The starting design is a 75-residue minibinder whose two helices, joined by a loop, lie along the N-terminal helix of its target and reach across neighbouring strands and loops. The target is a DUF3304 domain-containing protein from Oxalobacteraceae.

Starting design: SKADKEEAELDRMTHEFILAVARFLKSMANSPGLSESQKAAKLSLQIAHLEKRLDEIEAMEEKVEKQKEKEAAAQ

Target: MKNNHMKSLSLRWLLSTLIAVLSSGCAGAGSNRLVAEGNIGTTVSAVSHYGKGIGIGDFYINGQWGGVLYDGWGGGGATVCCVSLPRTTNAPTMVTVKWETYRTAVAEERWHEATIPVHFSVPPGDGDGLKVHFLPGHRVEIWYARIGLWDPEYPGPPYPRPPAPDYVPLPDEKPEPVKGK

Modelled complex:
């Protein structure tokens, strides 16, 4: 009784074939980034507050690729290097975030964009990277902190943060499409 | 039955994996503004994600098999 193992074996062969094809065009995977004078380079990681069935495809911060996320509560993407931020905080540090949401059960994707301030809880250079919070209603917050997401003293949105009890999900925030599609 | 519900979940996971592969290919084909090193990093991250989902599918396959054996033995 090994019928169910046929699915995973077939999928592993598919994935292995795709990797072999894609890797043949890729000659090494090094990253060597330079930071402009007067700036810091910082890592990016992100978490989704959208919930199960909604994932985040690619996202960008000031045109710099920030990674991908997977569905549900939490990250699932790796820490990505690097976004450049000014060393000074004389004026608010504004960044433009662009991100794709998708529903895991159907082939439906949408793009979103916002220009928002970075919330510094410590000066540039003293933190442990940028933490991007993707929130229901297609909102985003970015925090720069030394304290991690799991610490009760984390200065950003509590994680996970469920929506307000009276929040009505947008049509593209539901895990399944509305009936009749 | 519990085995039938778990097998339905396995089918859903498989369907969503195929969609994830399609999204991966589309994302790699539409990578504007990425350097070659960023494209390589993106490829590596996407492969790791797909391999994790495949491991979850394998674990669910084993769970379905064990539940089917358990239910057959109870008859």
């Amino acid at each position: 009784m090994k019928n169910n193992h046929m699915k995973s074996l077939s999928l592993r062969w598919l994935l292995s074939t795709l990797i072999a094809v894609l890797s043949s065009g890729c000659a090494g995977a090094g990253s060597n980034r330079l930071v402009a004078e007067g700036n810091i380079g910082t890592t990016v990681s992100a978490v989704s507050h959208y919930g199960k069935g909604i994932g985040i495809g690619d996202f960008y911060i000031n045109g710099q690729w920030g990674g991908v996320l997977y569905d549900g509560w939490g990250g699932g993407g790796a820490t990505v290097c690097c976004v450049s931020l000014p060393r000074t905080t004389n004026a608010p540090t504004m960044v433009t975030v662009k991100w794709e949401t998708y529903r895991t059960a159907v082939a439906e994707e949408r793009w979103h964009e916002a220009t928002i301030p970075v919330h510094f809880s410590v000066p540039p250079g003293d933190g442990d990277g940028l933490k991007v919070h993707f929130l229901p209603g297609h909102r985003v917050e970015i925090w720069y902190a030394r304290i991690g997401l799991w610490d009760p003293e984390y200065p950003g949105p509590p994680y996970p943060r469920p929506p307000a009890p009276d929040y009505v999900p947008l049509p593209d925030e539901k895990p399944e499409p509305v009936k009749g599609k | 039955s519990k085995a039938d519900k778990e097998e339905a979940e396995l089918d859903r996971m498989t369907h969503e994996f195929i969609l994830a592969v399609a999204r991966f290919l589309k994302s790699m084909a539409n990578s504007p503004g990425l350097s070659e090193s960023q494209k390589a990093a993106k490829l590596s991250l996407q492969i790791a994600h797909l391999e994790k989902r495949l491991d979850e599918i394998e674990a669910m396959e084993e769970k379905v098999e064990k539940q089917k054996e358990k239910e057959a033995a109870a008859q």

All structures and outcomes here are computed, and none has been confirmed by experiment. Each step mutates the running best binder, initially the starting design, and is compared with it.

Q: What happens with valine in place of Lys42?

A: Predicted affinity falls sharply. Lys42, in the second helix, forms a salt bridge with the target's Asp58 and rests against its Trp65. Short, uncharged valine cannot make that bridge, a likely cause, though the variant cannot be placed reliably.

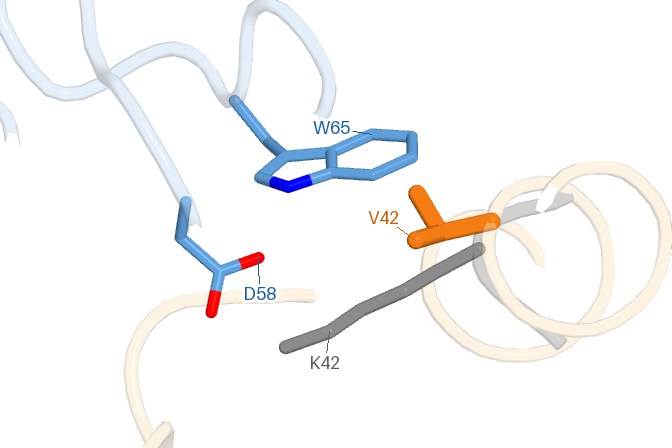
Valine in place of Lys42, overlaid on the earlier pose near Asp58 and Trp65, with the old side chain gray, the new orange and target residues blue. Here and below, any dashes link polar atoms that lie close in one sampled model; a bond that most other predictions lack is treated as absent in the text.

Q: What about leucine in place of Glu16 and valine in place of His49?

A: The modelled interaction gets weaker, and the pose becomes uncertain. Glu16 hydrogen-bonds to the target's Thr104, while His49 lies against target Tyr70. Disturbing either contact could be responsible.

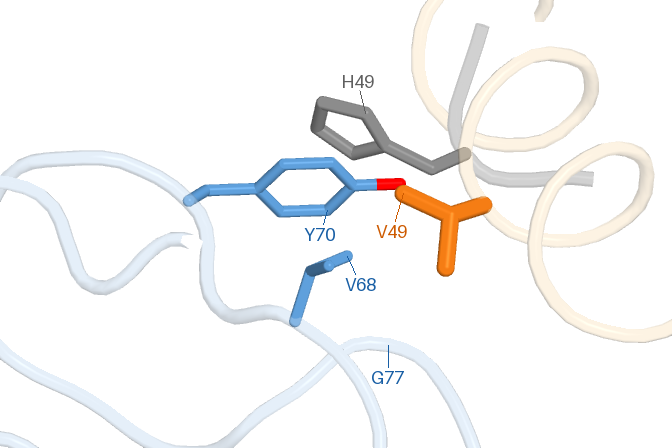
Valine in place of His49, with target Val68, Tyr70 and Gly77.

Q: How does alanine in place of Arg23 fare?

A: It is predicted to be severely damaging. Arg23 extends from the first helix to the target's Tyr102. Alanine probably cannot span that gap, although there is no dependable pose to check.

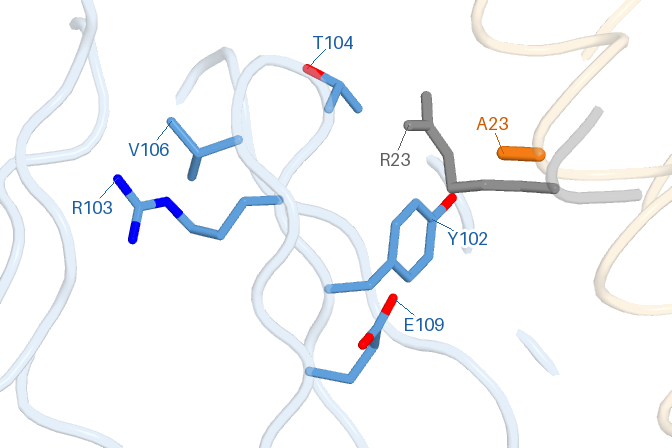
Alanine in place of Arg23, with target Tyr102, Val106 and Glu109.

Q: What follows from leucine in place of Ala41 and isoleucine in place of Glu51?

A: Predicted affinity rises, and this becomes the running best. Where Ala41 only grazes the target's Trp65, leucine settles against both that ring and target Ala78. Position 51 stays marginal, brushing target Leu15. Added hydrophobic packing is a plausible reason, but neither mutation is tested alone.

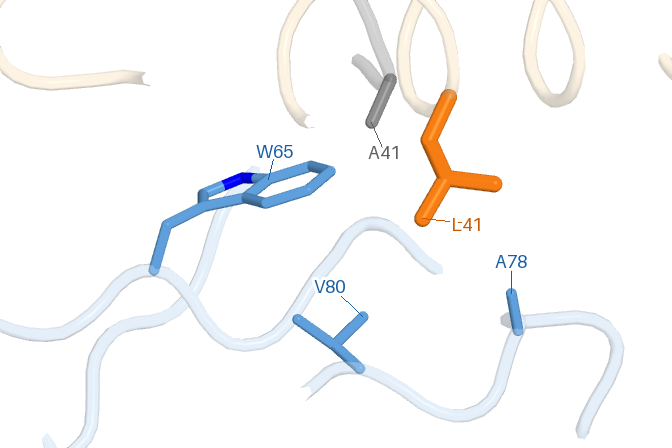
Leucine in place of Ala41, with target Trp65, Ala78 and Val80.

Q: And glutamine in place of Ser37, with threonine in place of Val64?

A: This step is predicted to be neutral and is not kept. Position 37 trades a faint contact with target Ser31 for one with target Asn32, while position 64 still skims target Asn4. Elsewhere, Arg23 gains packing against the target's Glu109, without evident benefit.

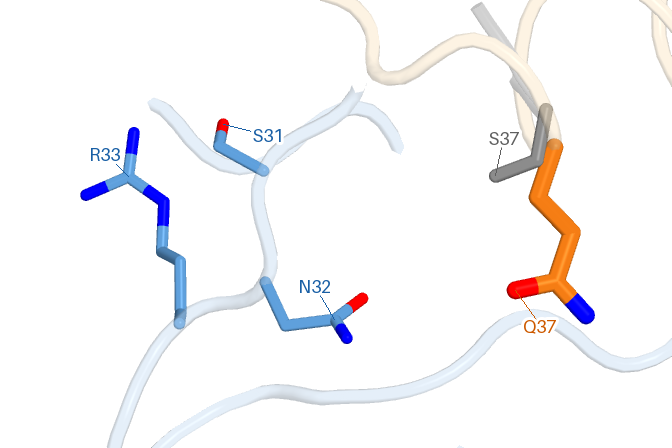
Glutamine in place of Ser37, with target Ser31, Asn32 and Arg33.

Q: What does glutamate in place of Ser27 do?

A: Predicted affinity is far lower, and no trustworthy pose emerges. Ser27, late in the first helix, hydrogen-bonds to the target's Asp58. A longer, negatively charged side chain would probably repel that aspartate and might disturb its pairing with the binder's Lys42.

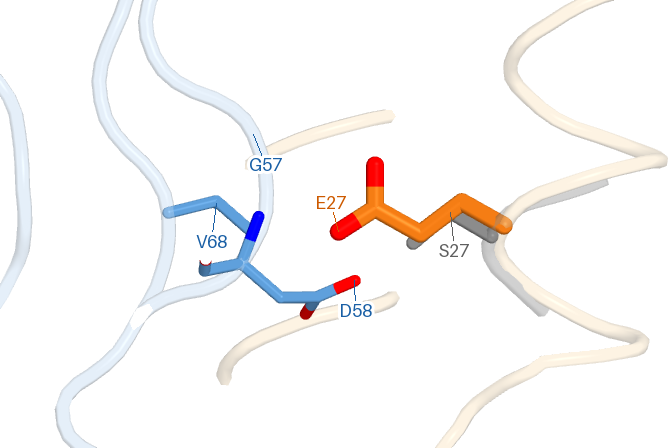
Glutamate in place of Ser27, overlaid on the earlier pose near target Gly57, Asp58 and Val68.

Q: What comes of serine in place of Glu36 and threonine in place of Gln46?

A: The pair is predicted to be advantageous and is carried forward. Gln46 hardly reaches target Val68, whereas threonine packs against and hydrogen-bonds to target Tyr70, as suits a side chain bearing both methyl and hydroxyl groups. Position 36 shifts its light contact from target Cys26 to target Ala27 and Ala29. Lys42 also gains target Val68, while Leu45 loses a backbone hydrogen bond to target Tyr70. Either mutation may contribute.

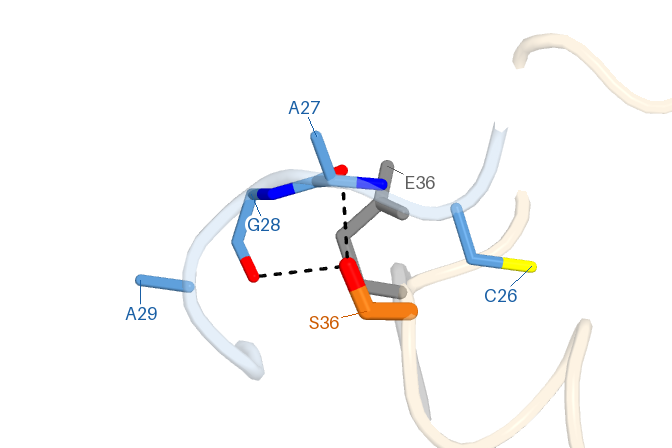
Serine in place of Glu36, with the target's Cys26 to Ala29.

Q: How do tryptophan in place of Leu10 and glutamate in place of Phe17 fare?

A: The modelled interaction gets much weaker, leaving the binder's placement in doubt. Leu10 has no consistent partner at this stage, but Phe17 leans on the target's Leu11. A charge against that hydrophobic surface is probably costly, though the tryptophan may share the blame.

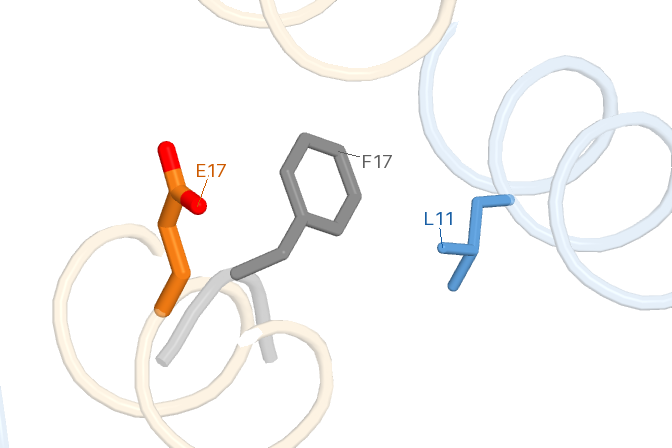
Glutamate in place of Phe17, overlaid on the earlier pose near target Leu11.

Q: What about phenylalanine in place of His49?

A: It is predicted to be tolerated, and the running best stands. Both rings lie against the target's Tyr70, suggesting that this contact does not need histidine's polar nitrogens.

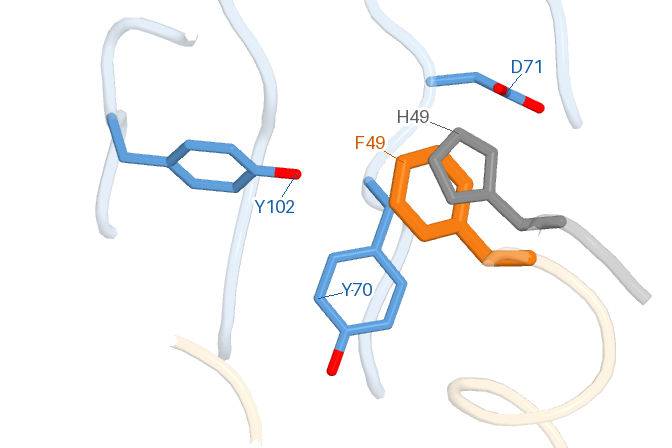
Phenylalanine in place of His49, with target Tyr70, Asp71 and Tyr102.

Q: What happens with alanine in place of Ser36 and tyrosine in place of Lys42?

A: Predicted affinity falls steeply, and the pose is unresolved. Ser36 makes only glancing contacts, whereas Lys42 engages the target's Asp58, Trp65 and Val68. Given the earlier valine result, losing the positive charge is the likelier cause, though this step does not isolate it.

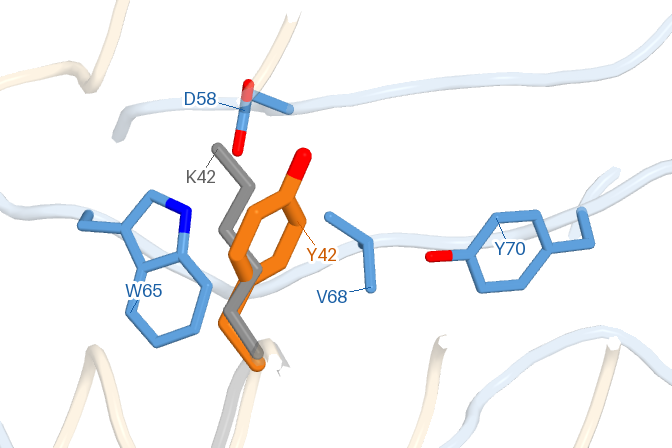
Tyrosine in place of Lys42, overlaid on the earlier pose near target Asp58, Trp65 and Val68.

Q: And isoleucine in place of Leu45, with aspartate in place of Glu61?

A: Predicted affinity is about unchanged, so neither is kept. Isoleucine retains the target's Val68 and Ala78 and adds its Tyr70. The shorter aspartate loses hydrogen bonds to target Ser8 but makes one to the backbone of target His5, and Ile57 gains target Leu11. These shifts may offset one another.

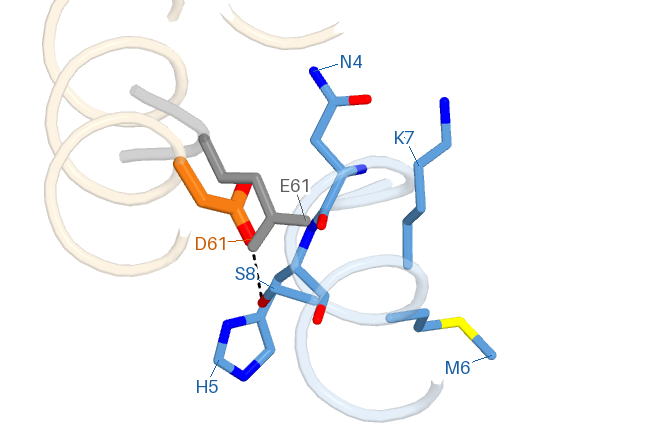
Aspartate in place of Glu61, with target Asn4, His5 and Ser8.

Q: What do tryptophan in place of Leu19 and phenylalanine in place of Leu43 do?

A: Together they are predicted to be deleterious. Leu19 fits against the target's Ala105 and Val106, while the bulkier tryptophan meets its Ala107 instead. Phenylalanine adds packing with target Ile19 and Leu22, and Leu45 regains its backbone bond to target Tyr70. However, hydrogen bonds vanish between Arg23 and the backbone of target Val106, and between Ser27 and target Asp58. The added bulk may unsettle the first helix.

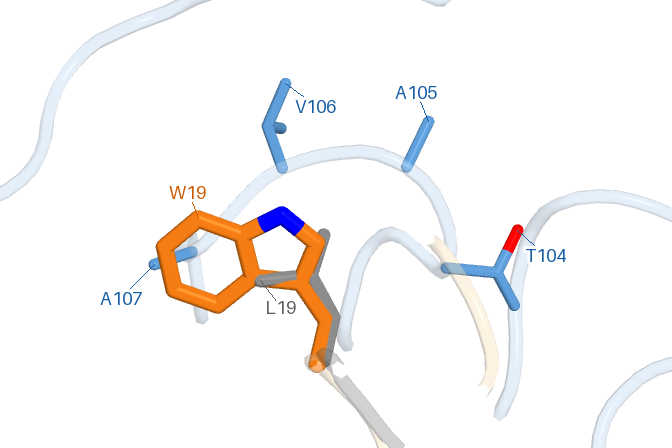
Tryptophan in place of Leu19, with the target's Thr104 to Ala107.

Q: What follows from threonine in place of Ile18 and phenylalanine in place of Leu34?

A: Predicted affinity is lower. Position 18 goes from no lasting contact to brushing target Leu11, loop position 34 stays against target Trp65, and Glu58 gains packing with target Arg12. These contacts do not explain the decline.

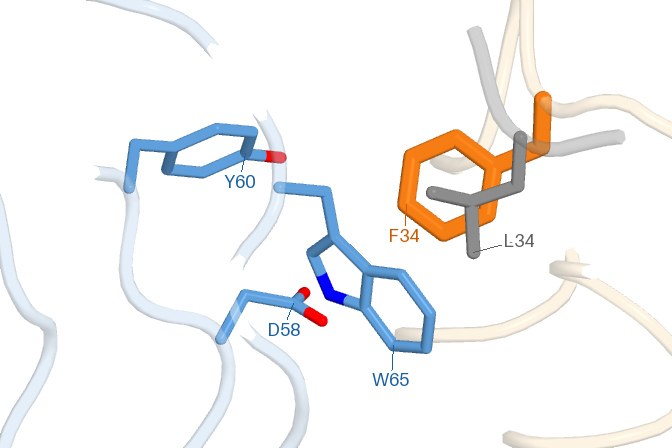
Phenylalanine in place of Leu34, with target Asp58, Tyr60 and Trp65.

Q: How does alanine in place of Phe24 fare?

A: The modelled interaction gets stronger, and the mutation joins the running best. Phe24, in the first helix, presses against target Leu22, whereas alanine scarcely reaches target Leu18. Lys52 gains a salt bridge with target Asp71, and Ser27 loses its hydrogen bond to target Asp58. Removing the ring may let the helices settle more favorably.

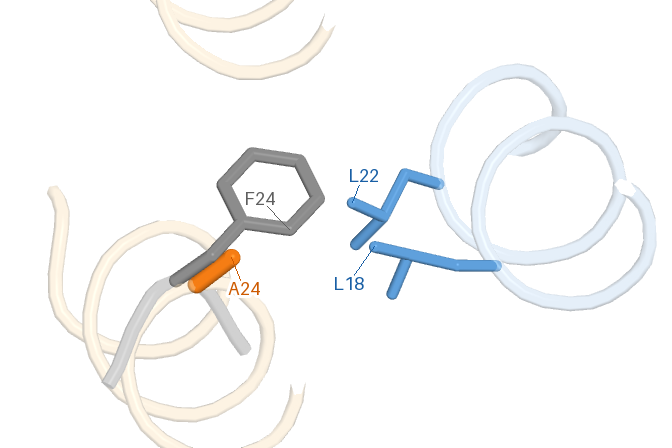
Alanine in place of Phe24, with target Leu18 and Leu22.

Q: What does glutamate in place of Ala59 do?

A: It is predicted to be neutral and is set aside. Neither side chain at this second-helix position consistently meets the target, which probably explains the result, although Glu58 loses its packing with target Ser8.

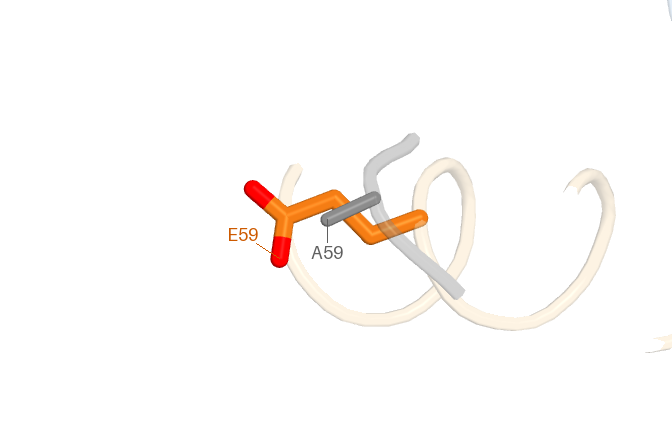
Glutamate in place of Ala59, with no target residue near enough to draw.

Q: What about proline in place of Ser36?

A: Predicted affinity hardly moves, and serine stays. By now Ser36 hydrogen-bonds to the backbone of target Ala27, which proline merely skims. Glu65 also loses contact with target Lys2. Proline often fits near the start of a helix, which may explain its tolerance here.

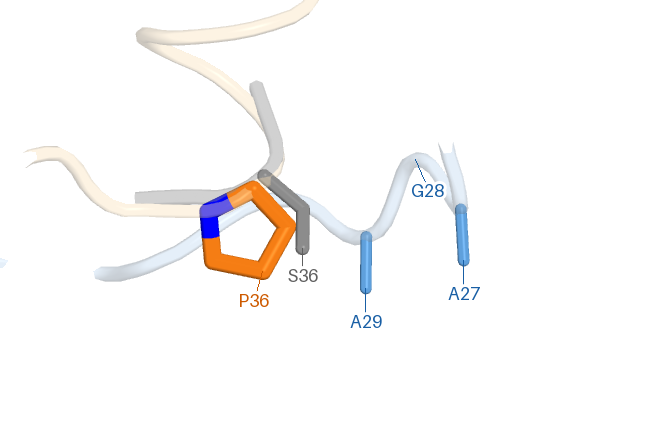
Proline in place of Ser36, with target Ala27, Gly28 and Ala29.

Q: What comes of tryptophan in place of Leu10 and isoleucine in place of His49?

A: The combination is predicted to be damaging. Tryptophan makes fuller contact than leucine with the target's Asn4 and Lys7, and isoleucine still meets its Tyr70. Glu58 trades packing for a hydrogen bond at target Ser8, and Glu61 gains one to the backbone of target His5. The contacts offer no clear cause. Position 49 may prefer a ring, but neither valine nor isoleucine is tested there alone.

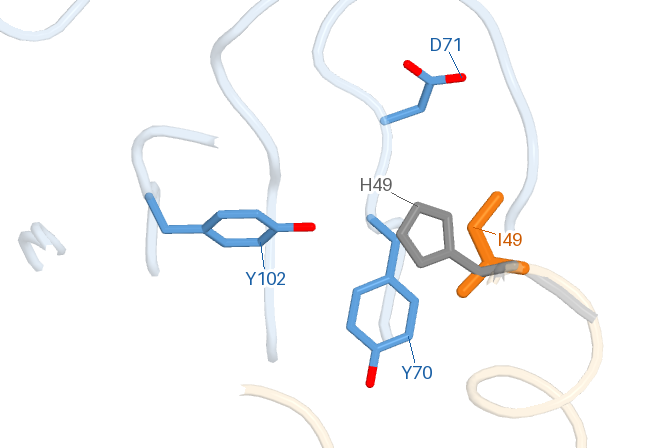
Isoleucine in place of His49, with target Tyr70, Asp71 and Tyr102.

Q: What happens with methionine in place of Arg23?

A: Predicted affinity is much lower. In the running best, Arg23 lies against the target's Tyr102, hydrogen-bonds to the backbone of its Arg103 and Val106, and pairs with its Glu109. Methionine packs against target Tyr102, Ala107 and Glu109 but makes none of those polar bonds. His15 and Leu19 also lose their hold on the target loop around Ala105. Taken with the alanine result, this suggests that length alone cannot replace arginine's charged, hydrogen-bonding tip.

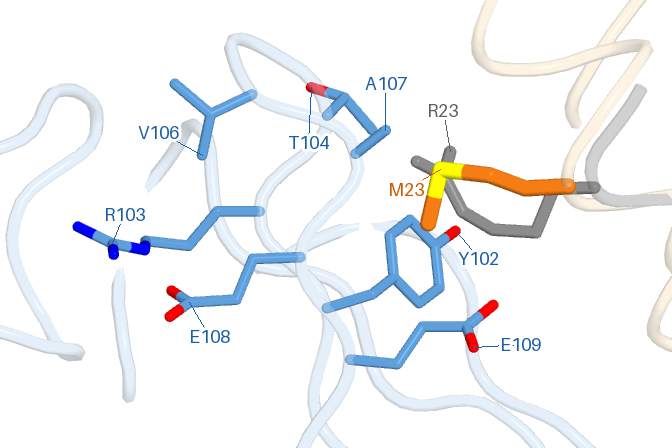
Methionine in place of Arg23, with target Tyr102, Arg103, Val106 and Glu109.

The best design overall carries Ala24, Ser36, Leu41, Thr46 and Ile51, and its predicted affinity is far higher than the starting design's, with a confidently modelled interface.

Final design: SKADKEEAELDRMTHEFILAVARALKSMANSPGLSSSQKALKLSLTIAHLIKRLDEIEAMEEKVEKQKEKEAAAQ

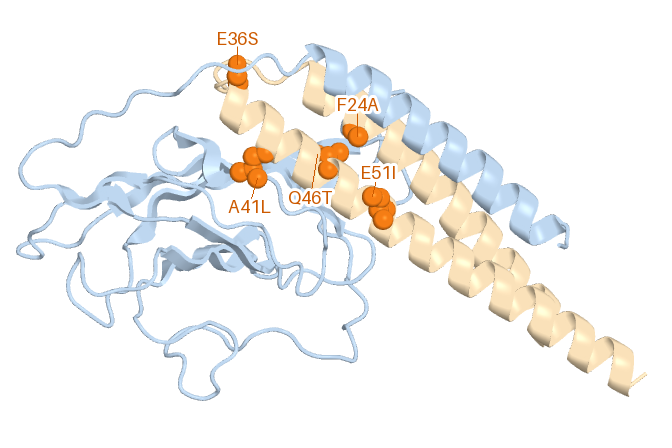
The final complex, with the target pale blue, the binder pale orange and side chains that differ from the start as orange spheres.

Q: What does this target want from a binder?

A: Above all, the predictions favor two long, positively charged side chains: Arg23 for the target's Glu109 and nearby backbone, and Lys42 for its Asp58. Hydrophobic Phe17, Leu43, Ile47, Leu50 and Leu54 line the target's helix, Leu19 fits its Ala105 and Val106, and Lys52 and Arg53 pair with its Asp71. Position 24 does better with alanine than phenylalanine, and position 49 accepts either histidine or phenylalanine. Leucine at 41 against target Trp65 and threonine at 46 against target Tyr70 also appear favorable, though each arrives with a second mutation.

The predictions argue against removing either key positive charge or putting an acid at 27, beside target Asp58. Less certainly, since the evidence comes from paired mutations, they disfavor a charge at 17, extra bulk at 19, and valine or isoleucine at 49.